The target is an NHLP leader peptide family natural product from Nitrospinaceae, or possibly one domain of it: MKNKRKEELNGKWKQVATKAVTDDDFRKKLAKNPLTVMKEFELELPEGIEARLEAGYEIKLFTQPEASEELQEEVKWWKIRVDMIREFGQDDKVEAGTIAAPETEEGV

The starting binder is a 124-residue nanobody: QVQLVESGGGLVQAGDSLRLACAASGITDNIKAMGWFRQAPGKEREYIARILILINIAYYADSVKGRYTISRDNAKNTAYLQMNSLKPEDTANYYCAASERPIRLRFPEEAKYWGQGTQVTVSS

Structure prediction before any mutation:
């Protein structure tokens, strides 16, 4: 995956992930409709990556075997983020008071 | 398959700083979160901080927010806990924890791996 593309994706993902941690309502909305909510942050699946909703509302991502190496790398990036969103939605306890002080973001 | 080894504990005075390290070794490819818990005598193990490795985002318990910083050296598979403005109330055995889940590491039962603990004692 090219550096410029990866930087763009990581930047938009950081906005989504940061909000999911700090906003319970957003986190639940994201878990229920991950691809729709990610579109609101300009995160859209590129052509060549298919999404399928499976039993238990699990999203599976696929690319064709003949897809470019760049696209095959990108689908791995997306699989990890979709998996994280599912994990966010399974968190059944919110840390009360964790937002009482200003939050500090750590860089990658 | 994974071993966690803590270091950096010791005796310090109130107001001092201390840096803990937790080195992960073995088959570490599946570690997705690392964190710190502490346990004072007669108390339950308390969540302190965690770092989600894939997104490099840190979370903190309210009791340490603003004073502690968790970070990670990806190349060394090592997590650090910088503890500033230490108080006698921070005296505890500090444990490193790790999980193979991308997000979950706020409760002791969510940790798959534990370190042996390192003692931090803060005198007044």
């Amino acid at each position: 995956m090219k550096n410029k593309r990866k930087e763009e994706l990581n930047g938009k993902w950081k906005q989504v992930a940061t909000k999911a941690v700090t906003d319970d309502d957003f986190r639940k909305k994201l878990a229920k409709n991950p691809l729709t909510v990610m579109k609101e942050f300009e995160l859209e699946l590129p052509e060549g990556i298919e999404a399928r909703l499976e039993a238990g509302y699990e999203i599976k991502l696929f690319t064709q075997p003949e897809a470019s190496e760049e696209l095959q790398e990108e689908v791995k990036w997306w699989k990890i983020r979709v998996d994280m969103i599912r994990e966010f939605g399974q968190d059944d306890k919110v840390e009360a008071g964790t937002i009482a002080a200003p939050e500090t973001e750590e860089g990658v | 398959q994974v071993q966690l080894v803590e270091s950096g504990g010791g005796l310090v005075q109130a107001g001092d700083s201390l840096r803990l390290a937790c080195a992960a070794s073995g088959i570490t490819d599946n570690i997705k979160a690392m964190g710190w818990f502490r346990q004072a005598p007669g108390k339950e193990r308390e969540y302190i901080a965690r770092i989600l490795i894939l997104i490099n985002i840190a979370y903190y318990a309210d009791s340490v927010k603003g004073r502690y910083t968790i970070s990670r050296d990806n190349a060394k598979n090592t997590a650090y806990l910088q503890m500033n403005s230490l108080k006698p109330e921070d005296t505890a055995n500090y444990y490193c924890a790790a999980s193979e889940r991308p997000i979950r590491l706020r409760f002791p039962e969510e940790a798959k791996y534990w370190g042996q603990g390192t003692q931090v004692t803060v005198s007044s």

The site on the target includes a helical stretch from Trp13 to Thr22, another from Ile80 to Phe88, and a loop running from Asp91 toward the C-terminus. Residues are numbered sequentially along each chain, without an antibody numbering scheme. Every structure and binding change here is computed by a model, and none is measured.

Would Ile55Phe, in the nanobody's CDR2, count as an affinity-maturing change? The starting design has no reliable pose, so Ile55 has no known partners. No, it erodes predicted affinity. The pose stays uncertain with the larger aromatic side chain, leaving no contacts to explain why.

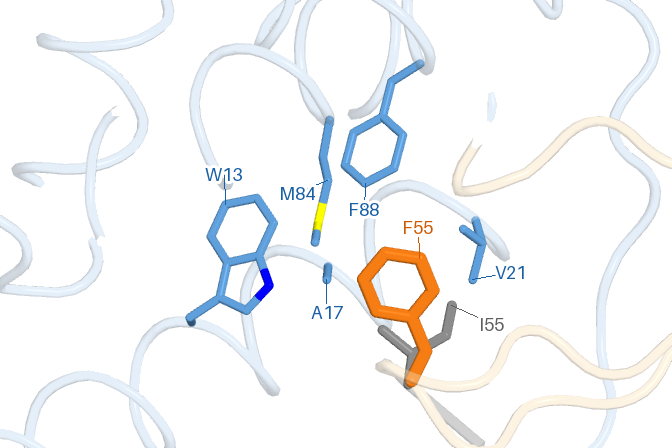
Ile55Phe near target Trp13, Ala17 and Val21, with the old binder laid onto the new pose, the old side chain in gray, the new one in orange and target residues in blue. In every panel, a dashed line is a polar contact in that particular model; the text counts only contacts that most of the models share.

Are Ile55Thr and, in CDR3, Ile103Leu together a gain, a loss or a wash? Neither isoleucine has contacts we can trust. The prediction is a loss, again without a settled pose. Threonine makes position 55 smaller and more polar, but this pair alone cannot say which substitution is responsible.

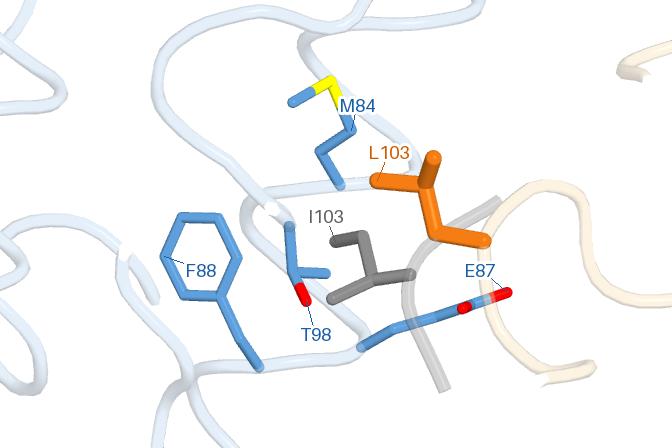
Ile103Leu with target Met84, Glu87, Phe88 and Thr98.

Would Ile103Leu by itself, in the same unplaced starting design, bind less well? No, it is predicted to bind about as well, and the pose remains unresolved. Since swapping these two isomers matters so little, Ile55Thr probably caused the previous loss.

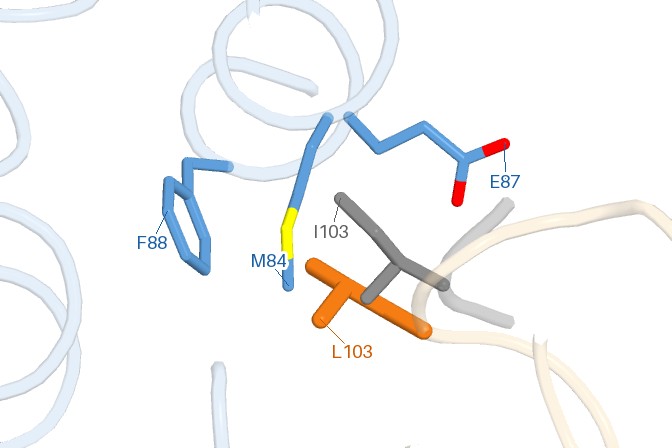
Ile103Leu with target Met84, Glu87 and Phe88.

Up, down or flat: how does Ile57Tyr affect binding? The CDR2 isoleucine has no dependable contacts either. Predicted binding goes sharply up, and a confident pose appears. Tyr57 nestles against target Val21, Thr22, Gly97, Thr98 and Ile99, and hydrogen bonds to the backbone of Gly97. A broad ring with a polar tip seems well suited to holding helix and loop at once. This becomes the best design so far.

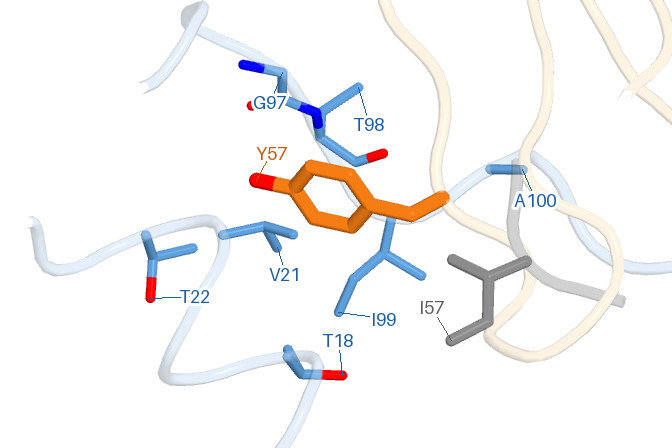
Ile57Tyr with target Thr18, Val21, Thr22, Gly97, Thr98 and Ile99.

True or false: Ile103Gln changes binding very little? The binder's Ile103 now rests against target Met84, Glu87 and Phe88, and its backbone hydrogen bonds to Glu87. False; predicted binding deteriorates badly, and the pose becomes uncertain. A polar amide is probably a poor replacement for hydrocarbon beside methionine and phenylalanine.

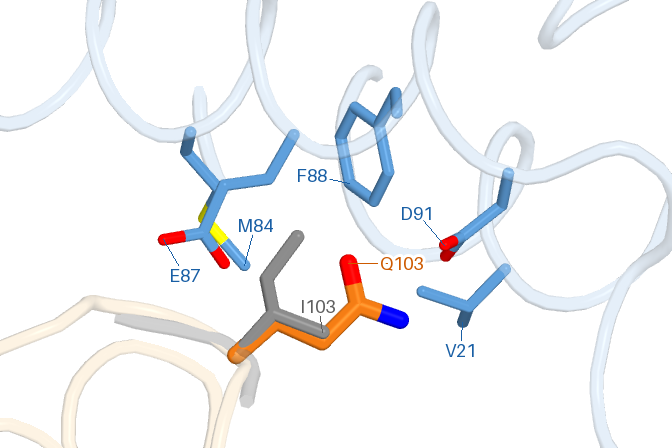
Ile103Gln laid onto the earlier design's pose, near target Met84, Glu87 and Phe88.

Would Leu54Tyr with Pro102Val mature affinity? Leu54 in CDR2 touches target Arg81, while Pro102 in CDR3 touches Asp83, Met84 and Glu87. Yes, predicted affinity rises greatly, and both substitutions are carried forward.

Tyr54 spreads across target Ile80, Arg81 and Met84, and its backbone hydrogen bonds to Trp13. Val102 contacts Met84, Glu87 and Phe88 and makes a backbone hydrogen bond to Glu87. The binder's Lys32 also gains a salt bridge with target Asp83. A larger ring and a backbone NH that proline lacks could both help, though their shares cannot be separated.

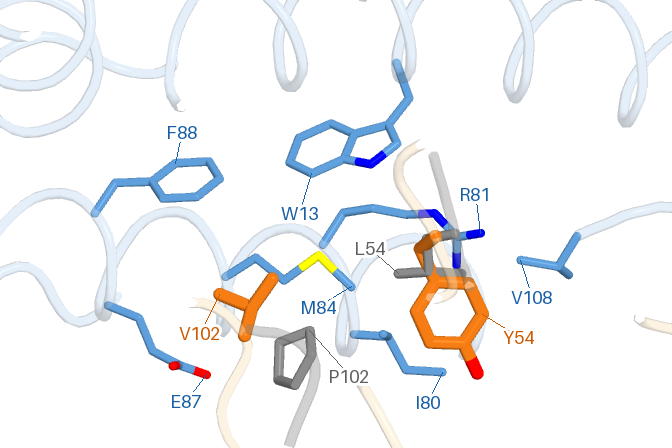
Leu54Tyr and Pro102Val with target Trp13, Ile80, Arg81, Met84, Glu87 and Phe88.

Gain, loss or wash for Ile51Ala with Tyr57Arg? Ile51 touches target Ala100, and Tyr57 spans the helix at Thr18, Val21 and Thr22 and the loop from Gly97 to Ile99. The model predicts a heavy loss and can no longer place the binder with confidence. Trading the ring that established the pose for a flexible, charged chain is a likely cause, but shrinking position 51 may contribute.

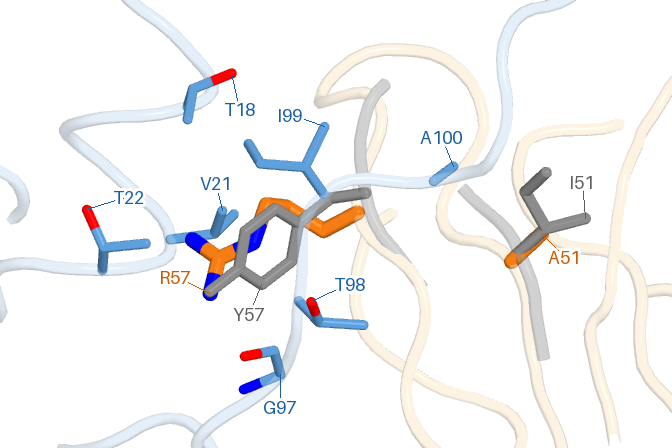
Tyr57Arg and Ile51Ala laid onto the earlier design's pose, near target Val21, Thr22, Gly97 and Ala100.

Would Lys32Ile bind less well than the best design so far? This CDR1 lysine pairs with target Asp83 and leans on Met84. Yes, it is predicted to bind much less well. Ile32 touches Ile80 and Met84, but the salt bridge is gone, as is the hydrogen bond from the binder's Tyr54 to target Trp13. A new salt bridge between binder Asp29 and target Lys6 does not compensate. The charge at position 32 appears to be worth more than added nonpolar contact.

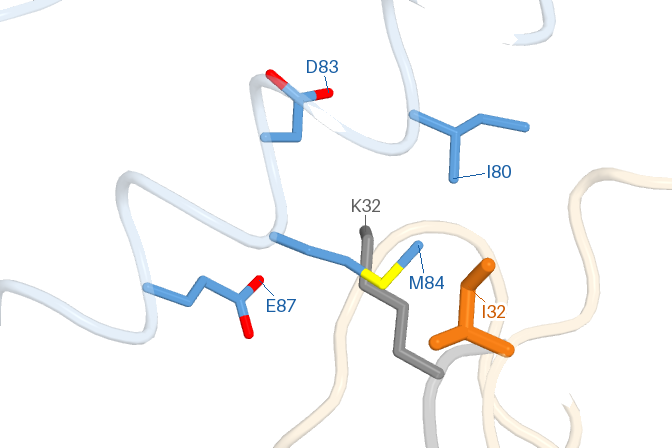
Lys32Ile with target Ile80, Asp83, Met84 and Glu87.

Does Ile55Thr with Tyr59Lys send binding up, down or leave it flat? Ile55 touches target Ala17, and Tyr59, also in CDR2, lies along Glu95, Ala96 and Gly97. Predicted binding goes far down, with no trustworthy pose. Thr55 was already suspect, and lysine gives up a flat ring against the loop, so either could be at fault.

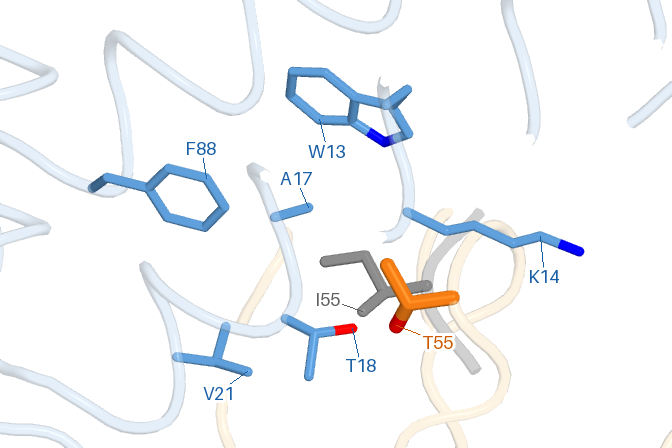
Ile55Thr laid onto the earlier design's pose, near target Trp13, Lys14, Ala17 and Val21.

True or false: Asn30Phe with Tyr59Arg makes little difference? Asn30 in CDR1 only grazes target Ile80, while Tyr59 covers Glu95 through Gly97. False; modelled binding is far weaker and the pose moves. Phe30 finds no lasting partner, Arg59 just brushes Gly97, and binder contacts with target Thr98 and Ala100 disappear. A positive charge near Glu95 sounds attractive, but it does not seem to replace the ring, although Phe30 may share the blame.

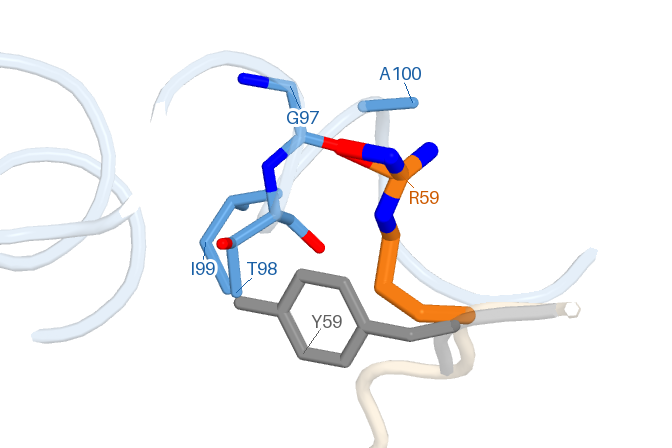
Tyr59Arg with the old binder laid onto the new pose, near target Gly97, Thr98, Ile99 and Ala100.

Would Val102Pro with Ile103Arg be an affinity-maturing change? Val102 sits against target Met84, Glu87 and Phe88, with its backbone bonded to Glu87, and Ile103 now touches Phe88 and Asp91. No, predicted affinity falls steeply and the pose is no longer clear. Proline cannot donate a backbone hydrogen bond, and arginine brings a charge up against Phe88. Both are plausible costs.

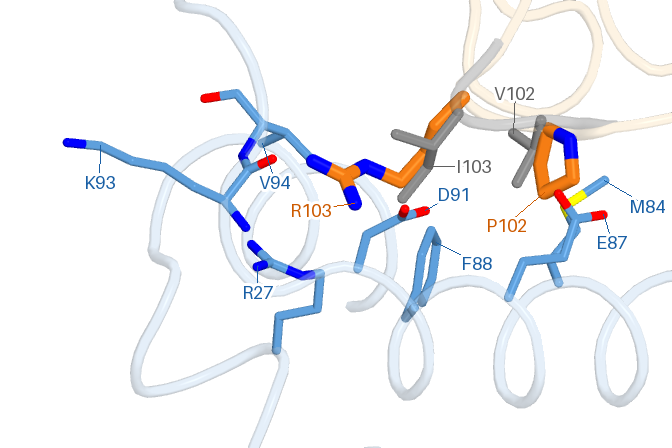
Ile103Arg and Val102Pro laid onto the earlier design's pose, near target Met84, Glu87, Phe88 and Asp91.

A quick check on Ile55Asn with Asn56Gly: gain, loss or wash? Ile55 contacts target Ala17, while Asn56 touches Ala100 and hydrogen bonds with it backbone to backbone. It is a large predicted loss, and no reliable pose emerges. Asparagine removes a nonpolar contact, and glycine may make CDR2 too flexible to hold its backbone pairing.

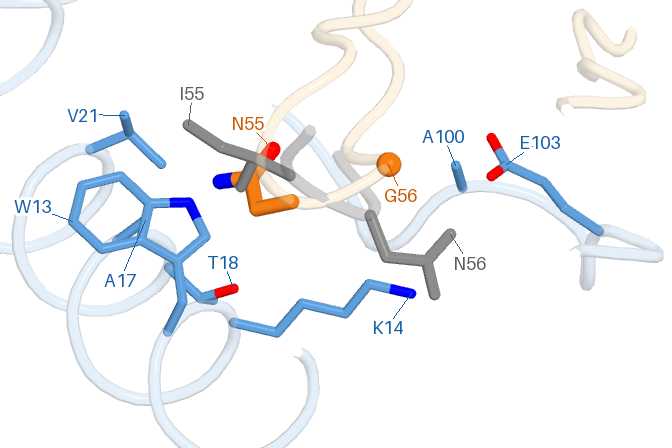
Ile55Asn and Asn56Gly laid onto the earlier design's pose, near target Ala17, Val21 and Ala100.

Would Tyr54Trp with Ile55Ser bind less well? Tyr54 covers target Ile80, Arg81 and Met84 and bonds through its backbone to Trp13, with Ile55 next door on Ala17. Yes, far less well in the prediction, and the nanobody docks differently. Trp54 now meets target Ile59, Lys60, Lys79, Val82 and Asp83, and Ser55 meets Lys79. The bigger ring may not fit the original spot, or the small polar serine may fail to hold it there.

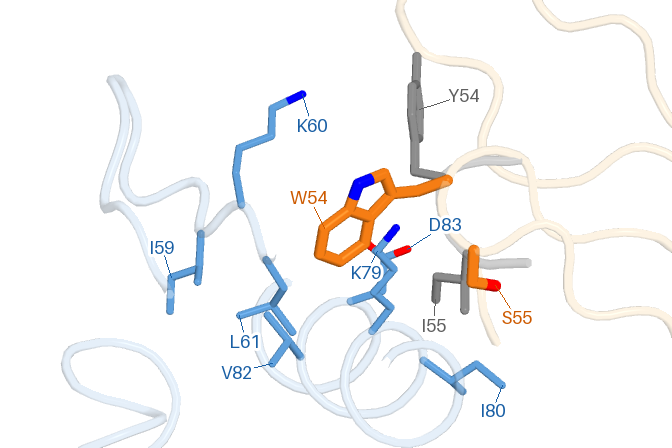
Tyr54Trp and Ile55Ser with the old binder laid onto the new pose, near target Ile59, Lys60, Lys79, Val82 and Asp83.

Up, down or flat for Asn56Leu with Tyr59Glu? Both old residues hold the target's loop, Asn56 at Ala100 and Tyr59 from Glu95 to Gly97. Computed binding is down by a wide margin. The pose slides, and neither new side chain keeps a steady contact. The binder also loses its Arg50 salt bridge to target Glu95 and its Tyr57 hydrogen bond to Gly97. Repulsion between Glu59 and target Glu95 could add to the cost of losing the ring, though Leu56 is not tested separately.

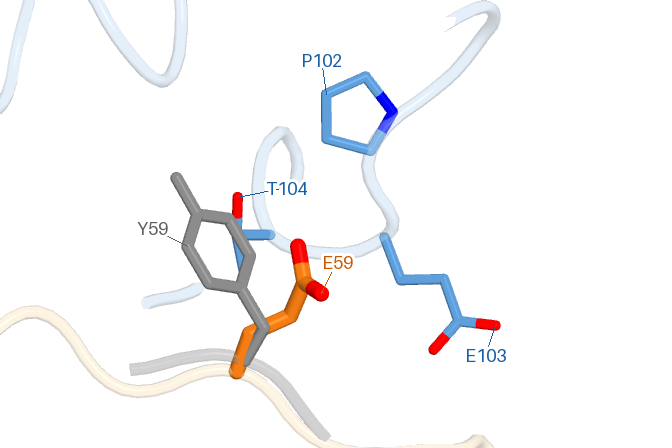
Tyr59Glu with the old binder laid onto the new pose, near target Pro102, Glu103 and Thr104.

True or false: Tyr59Lys with Arg106Phe leaves binding nearly unchanged? Both old residues touch target Glu95, Tyr59 as it lies along the loop and Arg106, from CDR3, through a salt bridge. False; predicted binding drops sharply. The binder shifts, and neither replacement stays in contact with the target. Removing two holds on the same part of the loop probably lets it slip.

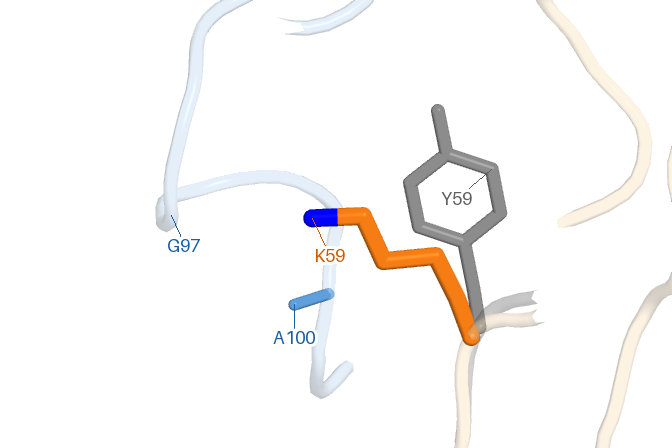
Tyr59Lys with the old binder laid onto the new pose, near target Gly97 and Ala100.

Would Ile53Leu with Tyr54Phe mature affinity? Ile53 makes no regular contact, while Tyr54 engages target Trp13, Ile80, Arg81 and Met84. No, predicted affinity erodes, though less severely than with the last few candidates. Leu53 stays off the target. Phe54 keeps Ile80, Arg81 and Met84 but loses the hydrogen bond to Trp13. That bond comes from the binder's backbone, so the missing hydroxyl does not directly explain it. Either substitution may subtly reposition CDR2.

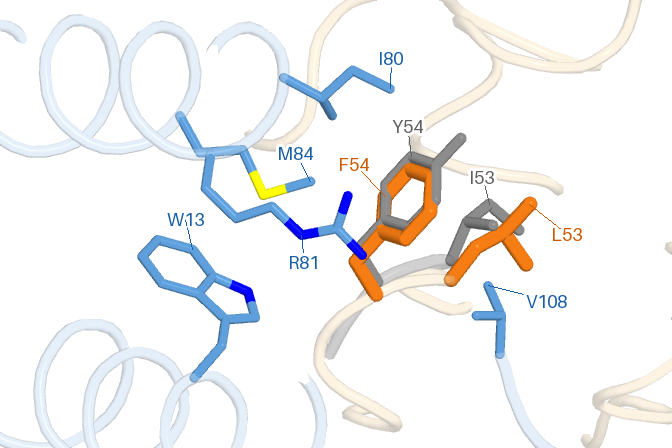
Tyr54Phe and Ile53Leu with target Trp13, Ile80, Arg81 and Met84.

Is Ile103Met with Phe107Ser a gain, a loss or a wash? Ile103 touches target Phe88 and Asp91, and Phe107, further along CDR3, has no stable contact. It is a predicted gain, and both substitutions join the best design so far. Met103 keeps both contacts, reaches Glu87 as well and hydrogen bonds to it through the backbone. An unbranched, nonpolar chain may settle here more easily. Ser107 stays clear of the target, but an indirect effect on CDR3 cannot be excluded.

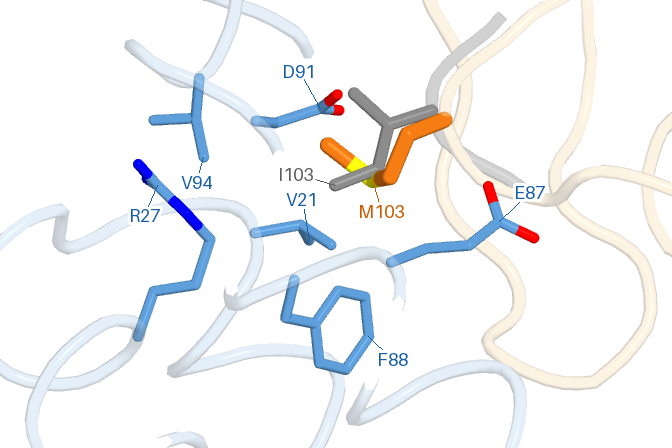
Ile103Met with target Glu87, Phe88, Asp91 and Val94.

Would Tyr59Leu bind less well than the best design so far? The tyrosine still lies across target Glu95, Ala96 and Gly97. Yes, it is expected to bind far less well. Leu59 reaches only Glu95, and a new salt bridge from binder Lys32 to target Glu87 does not make up the difference. This single substitution suggests that hydrophobicity is not enough here. Along with the lysine, arginine and glutamate candidates, it points to a need for the ring's broad face.

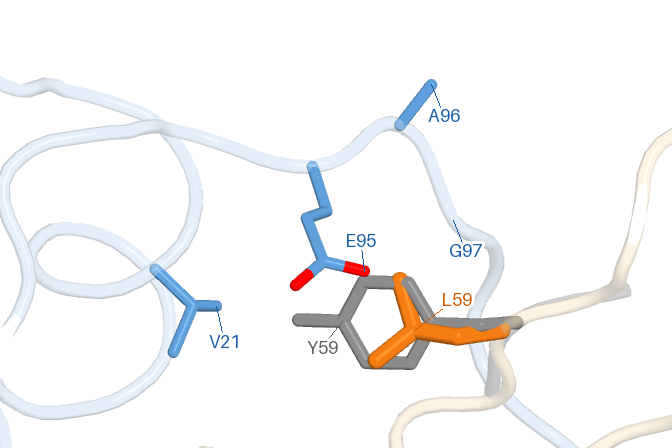
Tyr59Leu with target Val21, Glu95, Ala96 and Gly97.

Up, down or flat: what does Tyr54Gln do? Tyr54 rests on target Ile80, Arg81 and Met84, with its backbone bonded to Trp13. Predicted binding goes steeply down. Gln54 keeps only Met84, and the binder's Arg101 and Met103 lose contacts with target Glu87. The ring seems to cover the helix in a way a slender polar chain cannot, and may help keep CDR3 seated too.

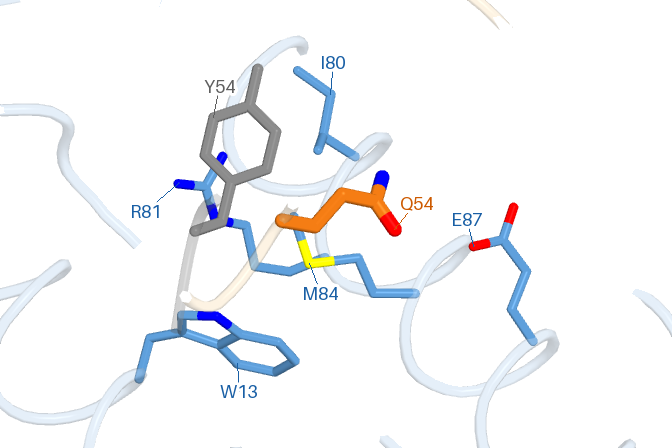
Tyr54Gln with target Trp13, Ile80, Arg81, Met84 and Glu87.

The best design overall carries Leu54Tyr, Ile57Tyr, Pro102Val, Ile103Met and Phe107Ser. It has a confidently modelled interface and is predicted to bind far better than the start: QVQLVESGGGLVQAGDSLRLACAASGITDNIKAMGWFRQAPGKEREYIARILIYINYAYYADSVKGRYTISRDNAKNTAYLQMNSLKPEDTANYYCAASERVMRLRSPEEAKYWGQGTQVTVSS

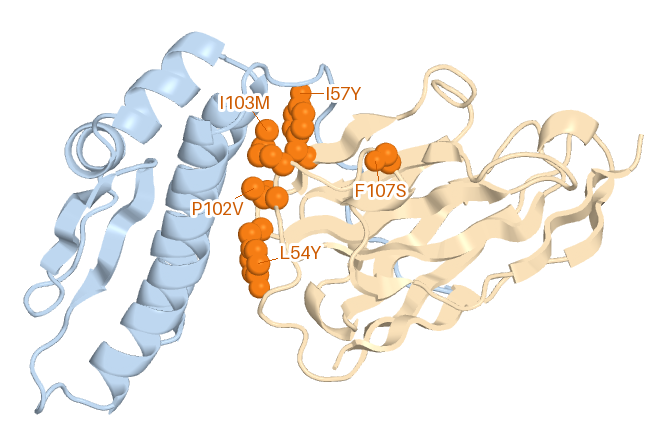
The whole final complex, with the target in pale blue, the binder in pale orange and the side chains that differ from the start as orange spheres.

For this target, the predictions favor a CDR2 built around three tyrosines. Binder Tyr57 joins the target's Thr18, Val21 and Thr22 to its Gly97–Ile99 loop, Tyr59 lies along Glu95–Gly97, and Tyr54 covers Ile80, Arg81 and Met84. Among them, binder position 55 does best as isoleucine, against target Ala17, Val21 and Met84, while Asn56 and Ala58 pair with the backbone of target Ala100 and Thr98.

In CDR3, the predictions favor nonpolar side chains near target Met84 and Phe88, here Val102 and Met103, with backbones free to hydrogen bond to Glu87. Positive binder residues meet the target's acids: Lys32 with Asp83, Arg50 with Glu95, Arg101 with Glu87 and Arg104 with Asp91. Of these, only Lys32 is tested directly.

The models argue against replacing any of the three tyrosines, removing the charge at 32, or putting polar or charged side chains at 55 or 103. Proline at 102 and glycine at 56 also look unfavorable, although that evidence comes only from paired substitutions.